Student: What is the most distinctive residue at this site?

Tutor: A phenylalanine on one of the target's helices, surrounded by side chains from the binder's CDR1 and CDR3 loops. The structures and binding effects here all come from models, so experiments might show something different.

Student: The target is a STAS domain-containing protein from a Calditrichota bacterium: MEYRSEVKDGILHIHISGNIIFEETADFSRYLDSLLTEEFSAAVLNFSGVTGITSSAIGAVIDFHQKLTAKGRTMRIEGMSEKAYSVFKYFKLDQLFPIER

The starting binder is a nanobody, numbered sequentially along its chain: QVQLVESGGGLVQAGGSLRLSCAASGFTVSENFMYWYRQAPGKEREWVAAIIGGSDFTRYADSVKGRFTISRDNAKNTVYLQMNSLKPEDTAVYYCNVPILRDGFDYYDYWGQGTQVTVSA

The predicted pose of the binder on its target:
């Protein structure tokens, strides 16, 4: 699993790739938390390189969204594959935060 | 072997309360997304509430928001649905559900047998 980020025009862009497995969830969560000190009004998680994800890693994304919302910031996901989006929709996550395919 | 066993249903008058339980085995409740659904006679099964694994985040269908509370007890590997201010339209079989993610974006969907809730006017 790989991730990188940059801030551009007040938007935090987070690029995620690979299979996000259970054993990597703590590191992933710490990485997301480390970005909260950056200056931005909105975050965009780019899922175009994501090939799989565990429920615990989805939980980390949800926790990140809650922390952003508490600070008046927004979050959306983009670049999600059709298969990944169908799973998120089944899991009732598509209405939790905006998802652009 | 994954199993979900619902209990706590029954007959109650409108305005009353019930607490449903979902005892889980074969997986860890706190690591998964857990759902309550319900199905009234002649209607499609509809989502009621969710509690998200790895966090305490909860979501509710608009029809039950403010009246129902989903929770879990990790030590007992059990999910609950506290139902208050019950209405006749809440009459249904209530199901516990866990869709467990596998490799890639595959998942296996597991359901309990259901527990009947009947709310009399």

Does the first candidate, Pro99Ile+Gly104Met, hold the target more tightly?

Tutor: Seemingly not; its predicted grip loosens greatly. In CDR3, Ile99 keeps proline's contacts with the target's Tyr90 and Phe91, the phenylalanine I mentioned, while Met104 only grazes the target. The binder's Tyr35 loses its hydrogen bond to the Phe91 backbone. That may matter, but the two mutations can't be separated.

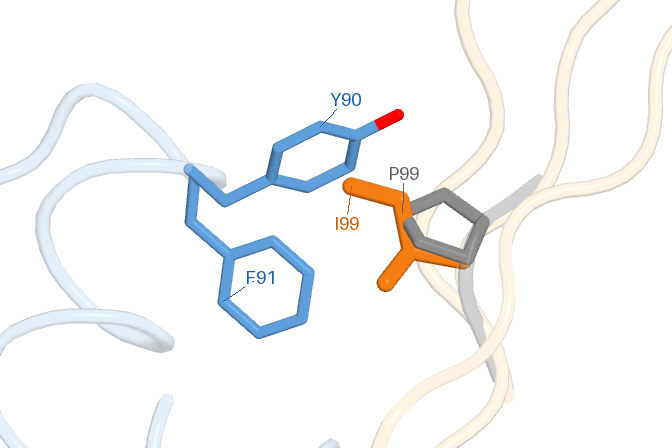
Pro99Ile beside target Tyr90 and Phe91, with the old side chain gray, the new one orange and target residues blue. In every panel, a dashed line is a polar contact in that particular model; the text follows the consensus of the predictions, so the two can differ.

Student: Tell me plainly whether Phe105Leu helps or harms binding.

Tutor: Neither, really, in the prediction. This CDR3 ring lies against the target's loop from Val50 to Ile53 and its helical Lys83 and Ala84. Leucine gives up Val50 and Ile53 but still spans loop and helix, which apparently suffices.

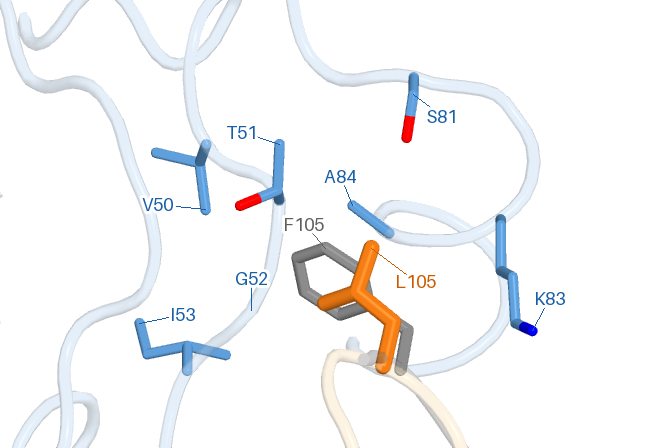
Phe105Leu near target Val50 to Ile53, Lys83 and Ala84.

Student: True or false: Phe105Ala makes a weaker binder.

Tutor: True, it is predicted to be far weaker. Alanine reaches only Lys83, and the binder's Tyr107 comes away from target Phe91. Given leucine's result, this position seems to need hydrophobic bulk, though not necessarily a ring.

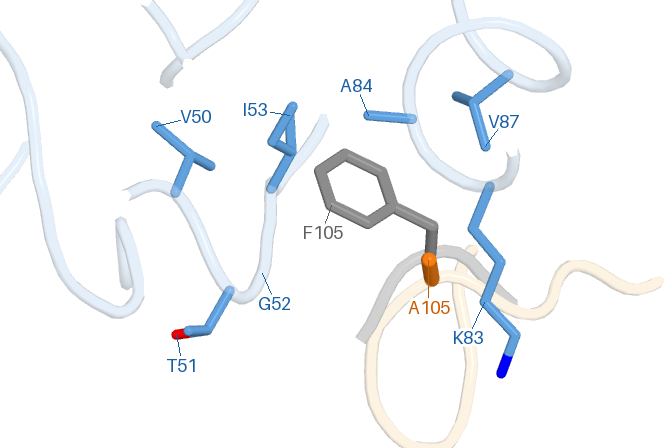
Phe105Ala near target Val50 to Ile53, Lys83, Ala84 and Val87.

Student: Does Phe33Trp+Pro99Ile strengthen the hold?

Tutor: No, modelled binding gets much weaker. In CDR1, Phe33 touches the target's Ser55, Ile58, Phe91 and Leu93. Tryptophan adds Ile62 and a hydrogen bond to that serine's backbone, yet the binder's Tyr35 and Tyr107 both leave Phe91. Ile99 is common to both candidates that displace Tyr35, which makes it a suspect.

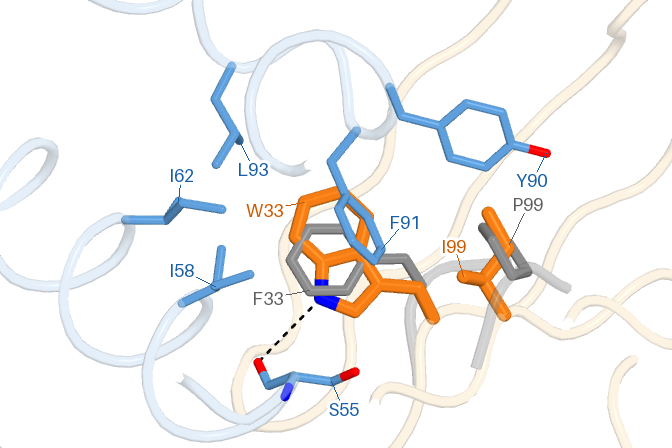
Phe33Trp+Pro99Ile among target Ser55, Ile58, Ile62, Tyr90, Phe91 and Leu93.

Student: Does the Asn32Asp variant hold on more tightly?

Tutor: Seemingly not; its computed grip stays similar. Asparagine in CDR1 just brushes target Ser55, and aspartate hydrogen-bonds to it. Such a bond may gain little over bonding to water.

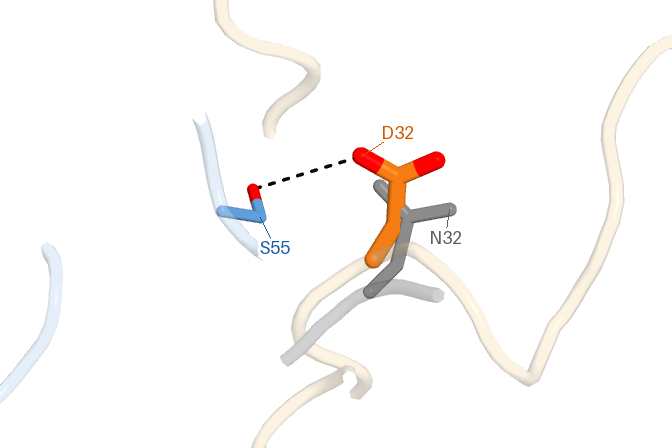
Asn32Asp beside target Ser55.

Student: Does Phe57Trp help or harm?

Tutor: Neither, by the prediction. The larger CDR2 ring keeps the target's Ile62 and Leu96 but loses Gln66. Either aromatic seems to cover those hydrophobic residues adequately.

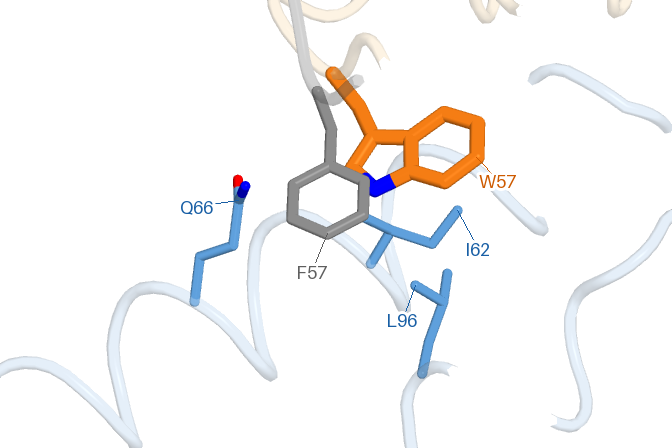
Phe57Trp near target Ile62, Gln66 and Leu96.

Student: True or false: Tyr107Phe+Asp109Glu weakens binding.

Tutor: True, as modelled. In CDR3, Tyr107 rests on the target's Val87, Tyr90 and Phe91, and phenylalanine loses Phe91. Glu109 keeps aspartate's hydrogen bond to Tyr90. Either mutation could be responsible.

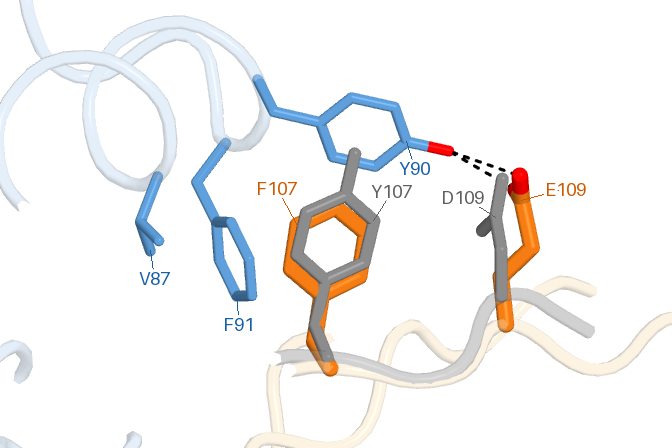
Tyr107Phe+Asp109Glu beside target Val87, Tyr90 and Phe91.

Student: Does Phe57Trp+Asp109Glu strengthen the hold?

Tutor: No, predicted binding gets weaker. Trp57 again loses target Gln66, and Glu109 again bonds to Tyr90. Since Phe57Trp alone makes little difference, glutamate is the likelier cause. Its extra length may fit poorly, though its contacts don't show why.

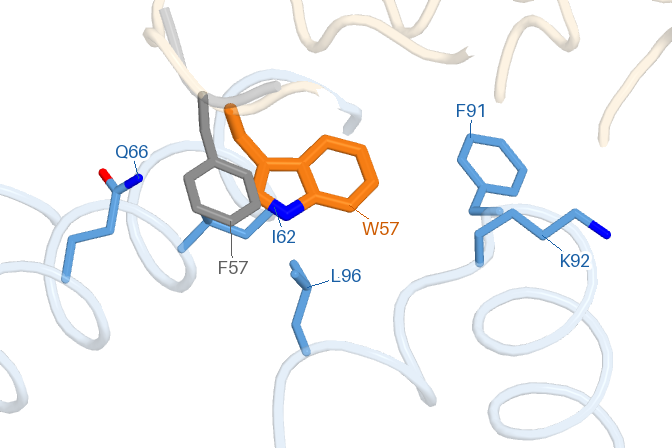
Phe57Trp with target Ile62, Gln66, Phe91, Lys92 and Leu96.

Student: Does Leu101Val grip more tightly?

Tutor: Seemingly not; the modelled grip loosens. This CDR3 leucine stretches between the target's Thr54, Ser55 and Phe91. The shorter valine keeps only Phe91, and the binder's Tyr107 slips off Val87 and Phe91, so reach appears to matter.

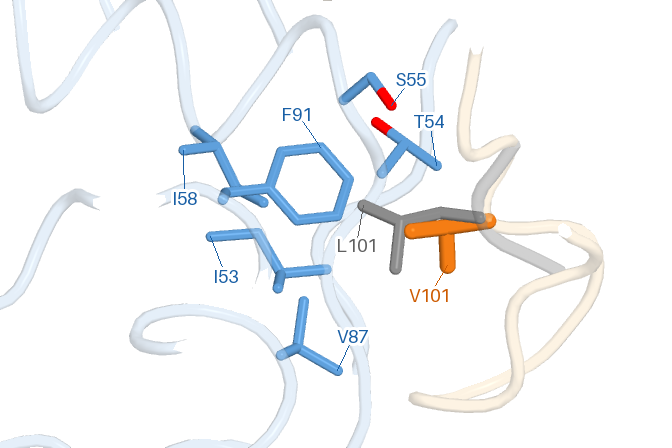
Leu101Val near target Ile53, Thr54, Ser55, Ile58, Val87 and Phe91.

Student: Plainly, does Phe33Tyr+Leu101Asp help or harm?

Tutor: It harms predicted binding badly. Tyr33 hydrogen-bonds to the target backbone at Ser55 and Gly59 but loses Leu93. Asp101 also bonds to that serine but leaves Phe91, and the salt bridge from binder Asp106 to target Lys83 breaks. The new bonds may not repay burying polar groups beside a greasy patch.

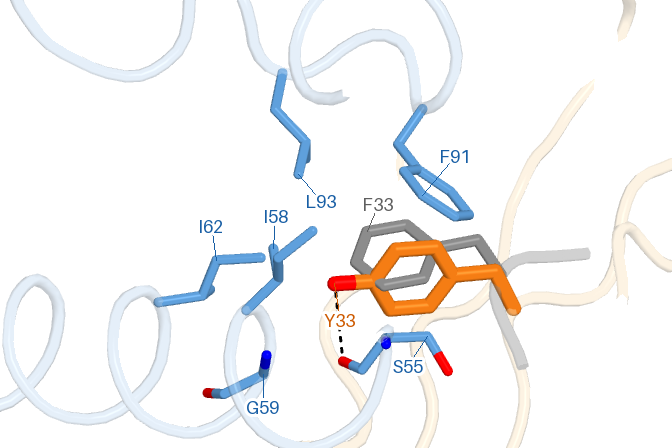
Phe33Tyr among target Ser55, Ile58, Gly59, Ile62, Phe91 and Leu93.

Student: True or false: Pro99Ala makes a weaker binder.

Tutor: True, the prediction is weaker. Alanine still touches the target's Tyr90 and Phe91, but the binder's Tyr107 loses Phe91. Proline restricts the backbone, so it may hold CDR3 in a shape that suits its neighbours.

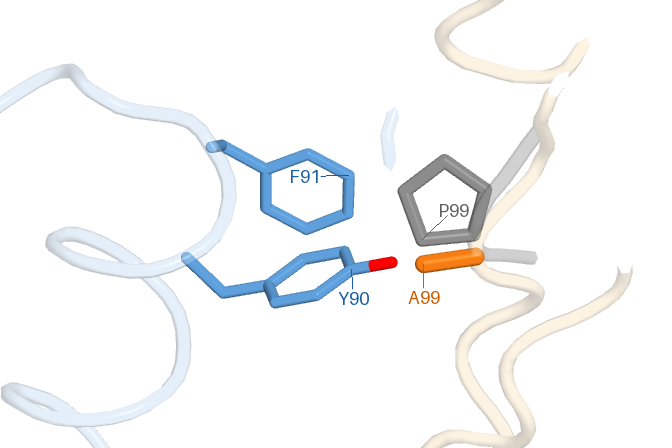
Pro99Ala beside target Tyr90 and Phe91.

Student: Does Tyr107Ala strengthen the hold?

Tutor: No, computed binding gets weaker. Alanine keeps target Tyr90 but cannot reach Val87 or Phe91, and the salt bridge to Lys83 goes too. The lost cover over that helix may contribute.

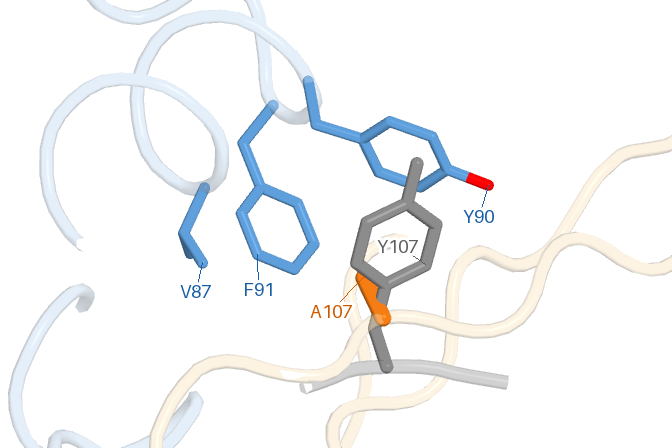
Tyr107Ala beside target Val87, Tyr90 and Phe91.

Student: Does the Pro99Glu variant hold on more tightly?

Tutor: Seemingly not; it is predicted to be far looser. Glutamate keeps proline's contacts and adds a hydrogen bond to target Tyr90, but puts a charge against aromatic rings. The binder's Tyr35 again loses its bond to Phe91. Both larger replacements accompany that loss while alanine doesn't, suggesting that space is tight.

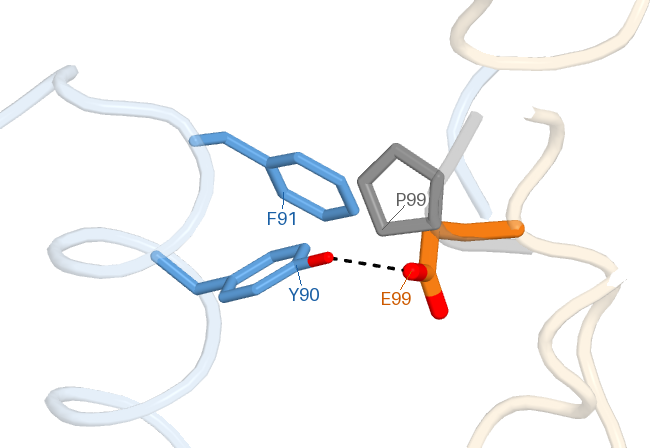
Pro99Glu beside target Tyr90 and Phe91.

Student: Is Tyr107Val+Asp109Gly a help or a harm?

Tutor: Neither, really, as modelled. Val107 touches only target Tyr90, Gly109 bonds to it through the backbone, and the Lys83 salt bridge disappears. Elsewhere, binder Tyr37 gains target Lys92 and binder Leu101 gains target Ile53. These might compensate, but the contacts don't clearly explain why this fares better than Tyr107Ala.

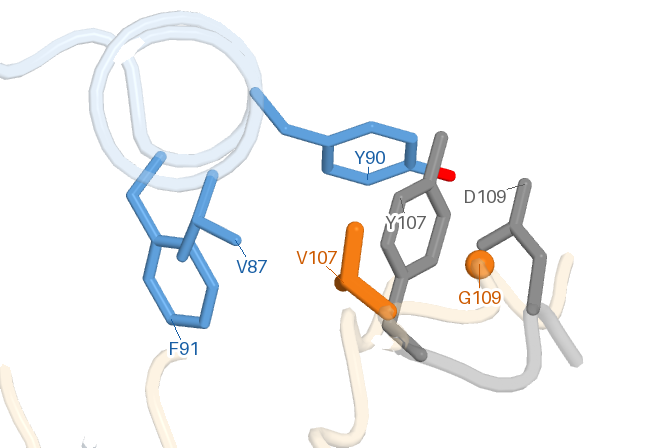
Tyr107Val+Asp109Gly beside target Val87, Tyr90 and Phe91.

Student: True or false: Gly53Phe+Tyr107Asn weakens binding.

Tutor: True, and greatly, in the prediction. The binder's Gly53 in CDR2 hardly meets the target, whereas phenylalanine leans on its Ser56. Asn107 keeps Tyr90 but loses Val87 and Phe91. Added bulk in CDR2, a polar group by the hydrophobic helix, or both could be the cause.

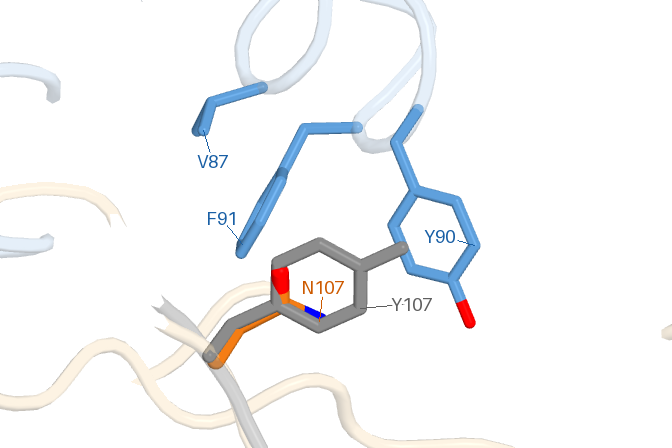
Tyr107Asn beside target Val87, Tyr90 and Phe91.

Student: Does Glu31Tyr+Phe33Ser strengthen the hold?

Tutor: Yes, it strengthens predicted binding. In CDR1, Glu31 only skims target Phe22, while tyrosine settles against it. Ser33 keeps just Phe91 of the old ring's partners. CDR2 also engages differently: binder Ile52 trades target Ile62 for Leu93, and the binder's own Ser55 meets target Gly59 and hydrogen-bonds to Asp63. The smaller Ser33 may allow that shift, but neither mutation can take sole credit. This becomes the parent sequence, the first change to it.

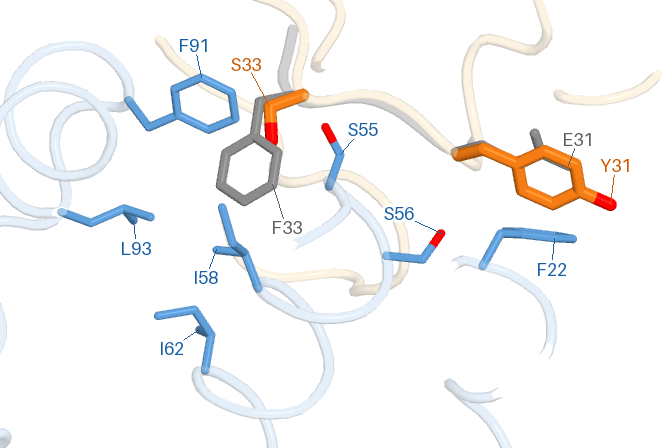
Glu31Tyr+Phe33Ser with target Phe22, Ser55, Ser56, Ile58, Ile62, Phe91 and Leu93.

Student: On that parent, does Asn32His grip more tightly?

Tutor: Seemingly not; the computed grip loosens sharply. Like asparagine, histidine scarcely reaches target Ser55, so its own contacts explain little. However, the binder's Ser55 loses target Gly59 and Asp63. Perhaps the ring disturbs how the loops sit, where the smaller aspartate was tolerated on the earlier parent.

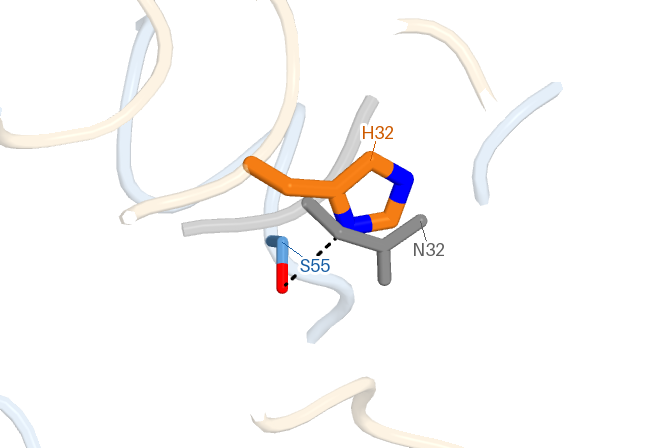
Asn32His beside target Ser55.

Student: Tell me plainly whether Ile52Tyr helps or harms.

Tutor: It helps, according to the prediction. The binder's Ile52 touches only target Leu93. Tyrosine keeps that, reaches Ile62 and hydrogen-bonds to the Phe91 backbone. Its ring appears to suit the hydrophobic surface while its hydroxyl finds a partner, possibly using room vacated by Phe33. This is now the parent sequence.

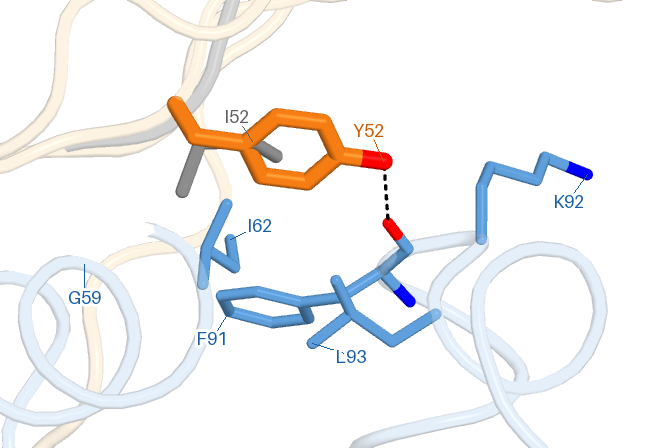
Ile52Tyr among target Gly59, Ile62, Phe91, Lys92 and Leu93.

Student: True or false: Ser55His+Tyr107Met in the binder weakens its hold.

Tutor: True, modelled binding is far weaker. His55 still touches target Gly59 and Asp63, but swaps serine's hydrogen bond to Asp63 for one to the Gly59 backbone. Met107 keeps Tyr90 and loses Val87. Either loss could matter, and the parent sequence stays.

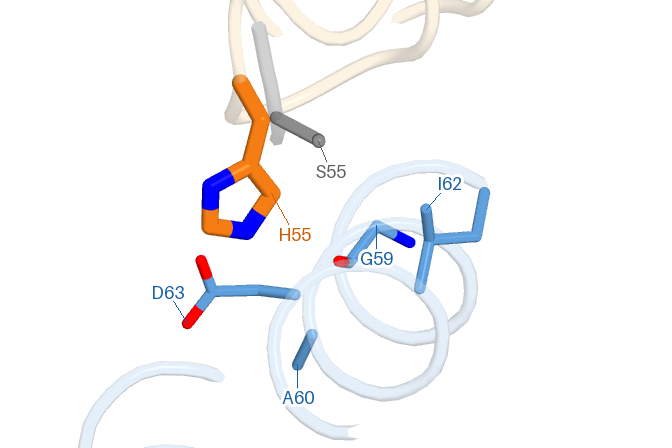
Binder Ser55His beside target Gly59, Ala60, Ile62 and Asp63.

Student: Which design comes out best overall?

Tutor: The one carrying Glu31Tyr+Phe33Ser+Ile52Tyr, predicted to bind far better than the start, with a confidently modelled interface. Its sequence is: QVQLVESGGGLVQAGGSLRLSCAASGFTVSYNSMYWYRQAPGKEREWVAAIYGGSDFTRYADSVKGRFTISRDNAKNTVYLQMNSLKPEDTAVYYCNVPILRDGFDYYDYWGQGTQVTVSA

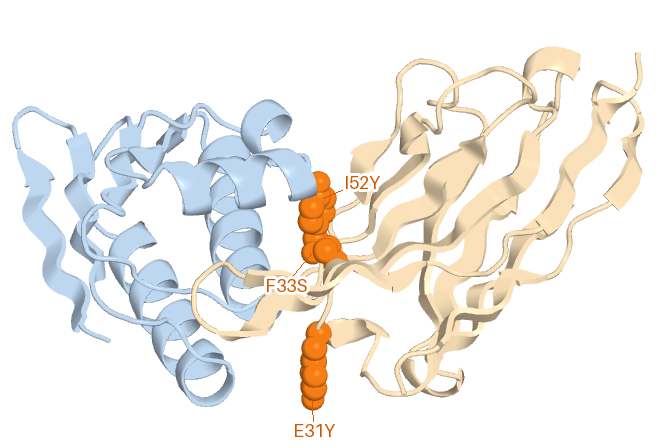
The final complex, with the target pale blue, the binder pale orange and side chains that differ from the start as orange spheres.

Student: So what does this target want from a binder?

Tutor: The predictions favor surrounding its Phe91. Binder Pro99 and Leu101 lie against that residue, while Tyr35 and Tyr52 hydrogen-bond to its backbone. They also favor a large hydrophobic side chain, phenylalanine or leucine, at binder position 105, and an aromatic at 57 over target Ile62 and Leu96.

Tyr31 against target Phe22 is favored together with a small Ser33. The best design also keeps binder Ser55 bonded to target Asp63, and Tyr107 and Asp109 at target Tyr90, although that last pair can be exchanged for valine and glycine with little predicted change.

The predictions argue against replacing the binder's Pro99, shortening Leu101, or putting alanine at 105 or 107, histidine at 32 or, probably, glutamate at 109. An extra hydrogen bond is no guarantee, particularly when it brings a charge into the hydrophobic surface around Phe91.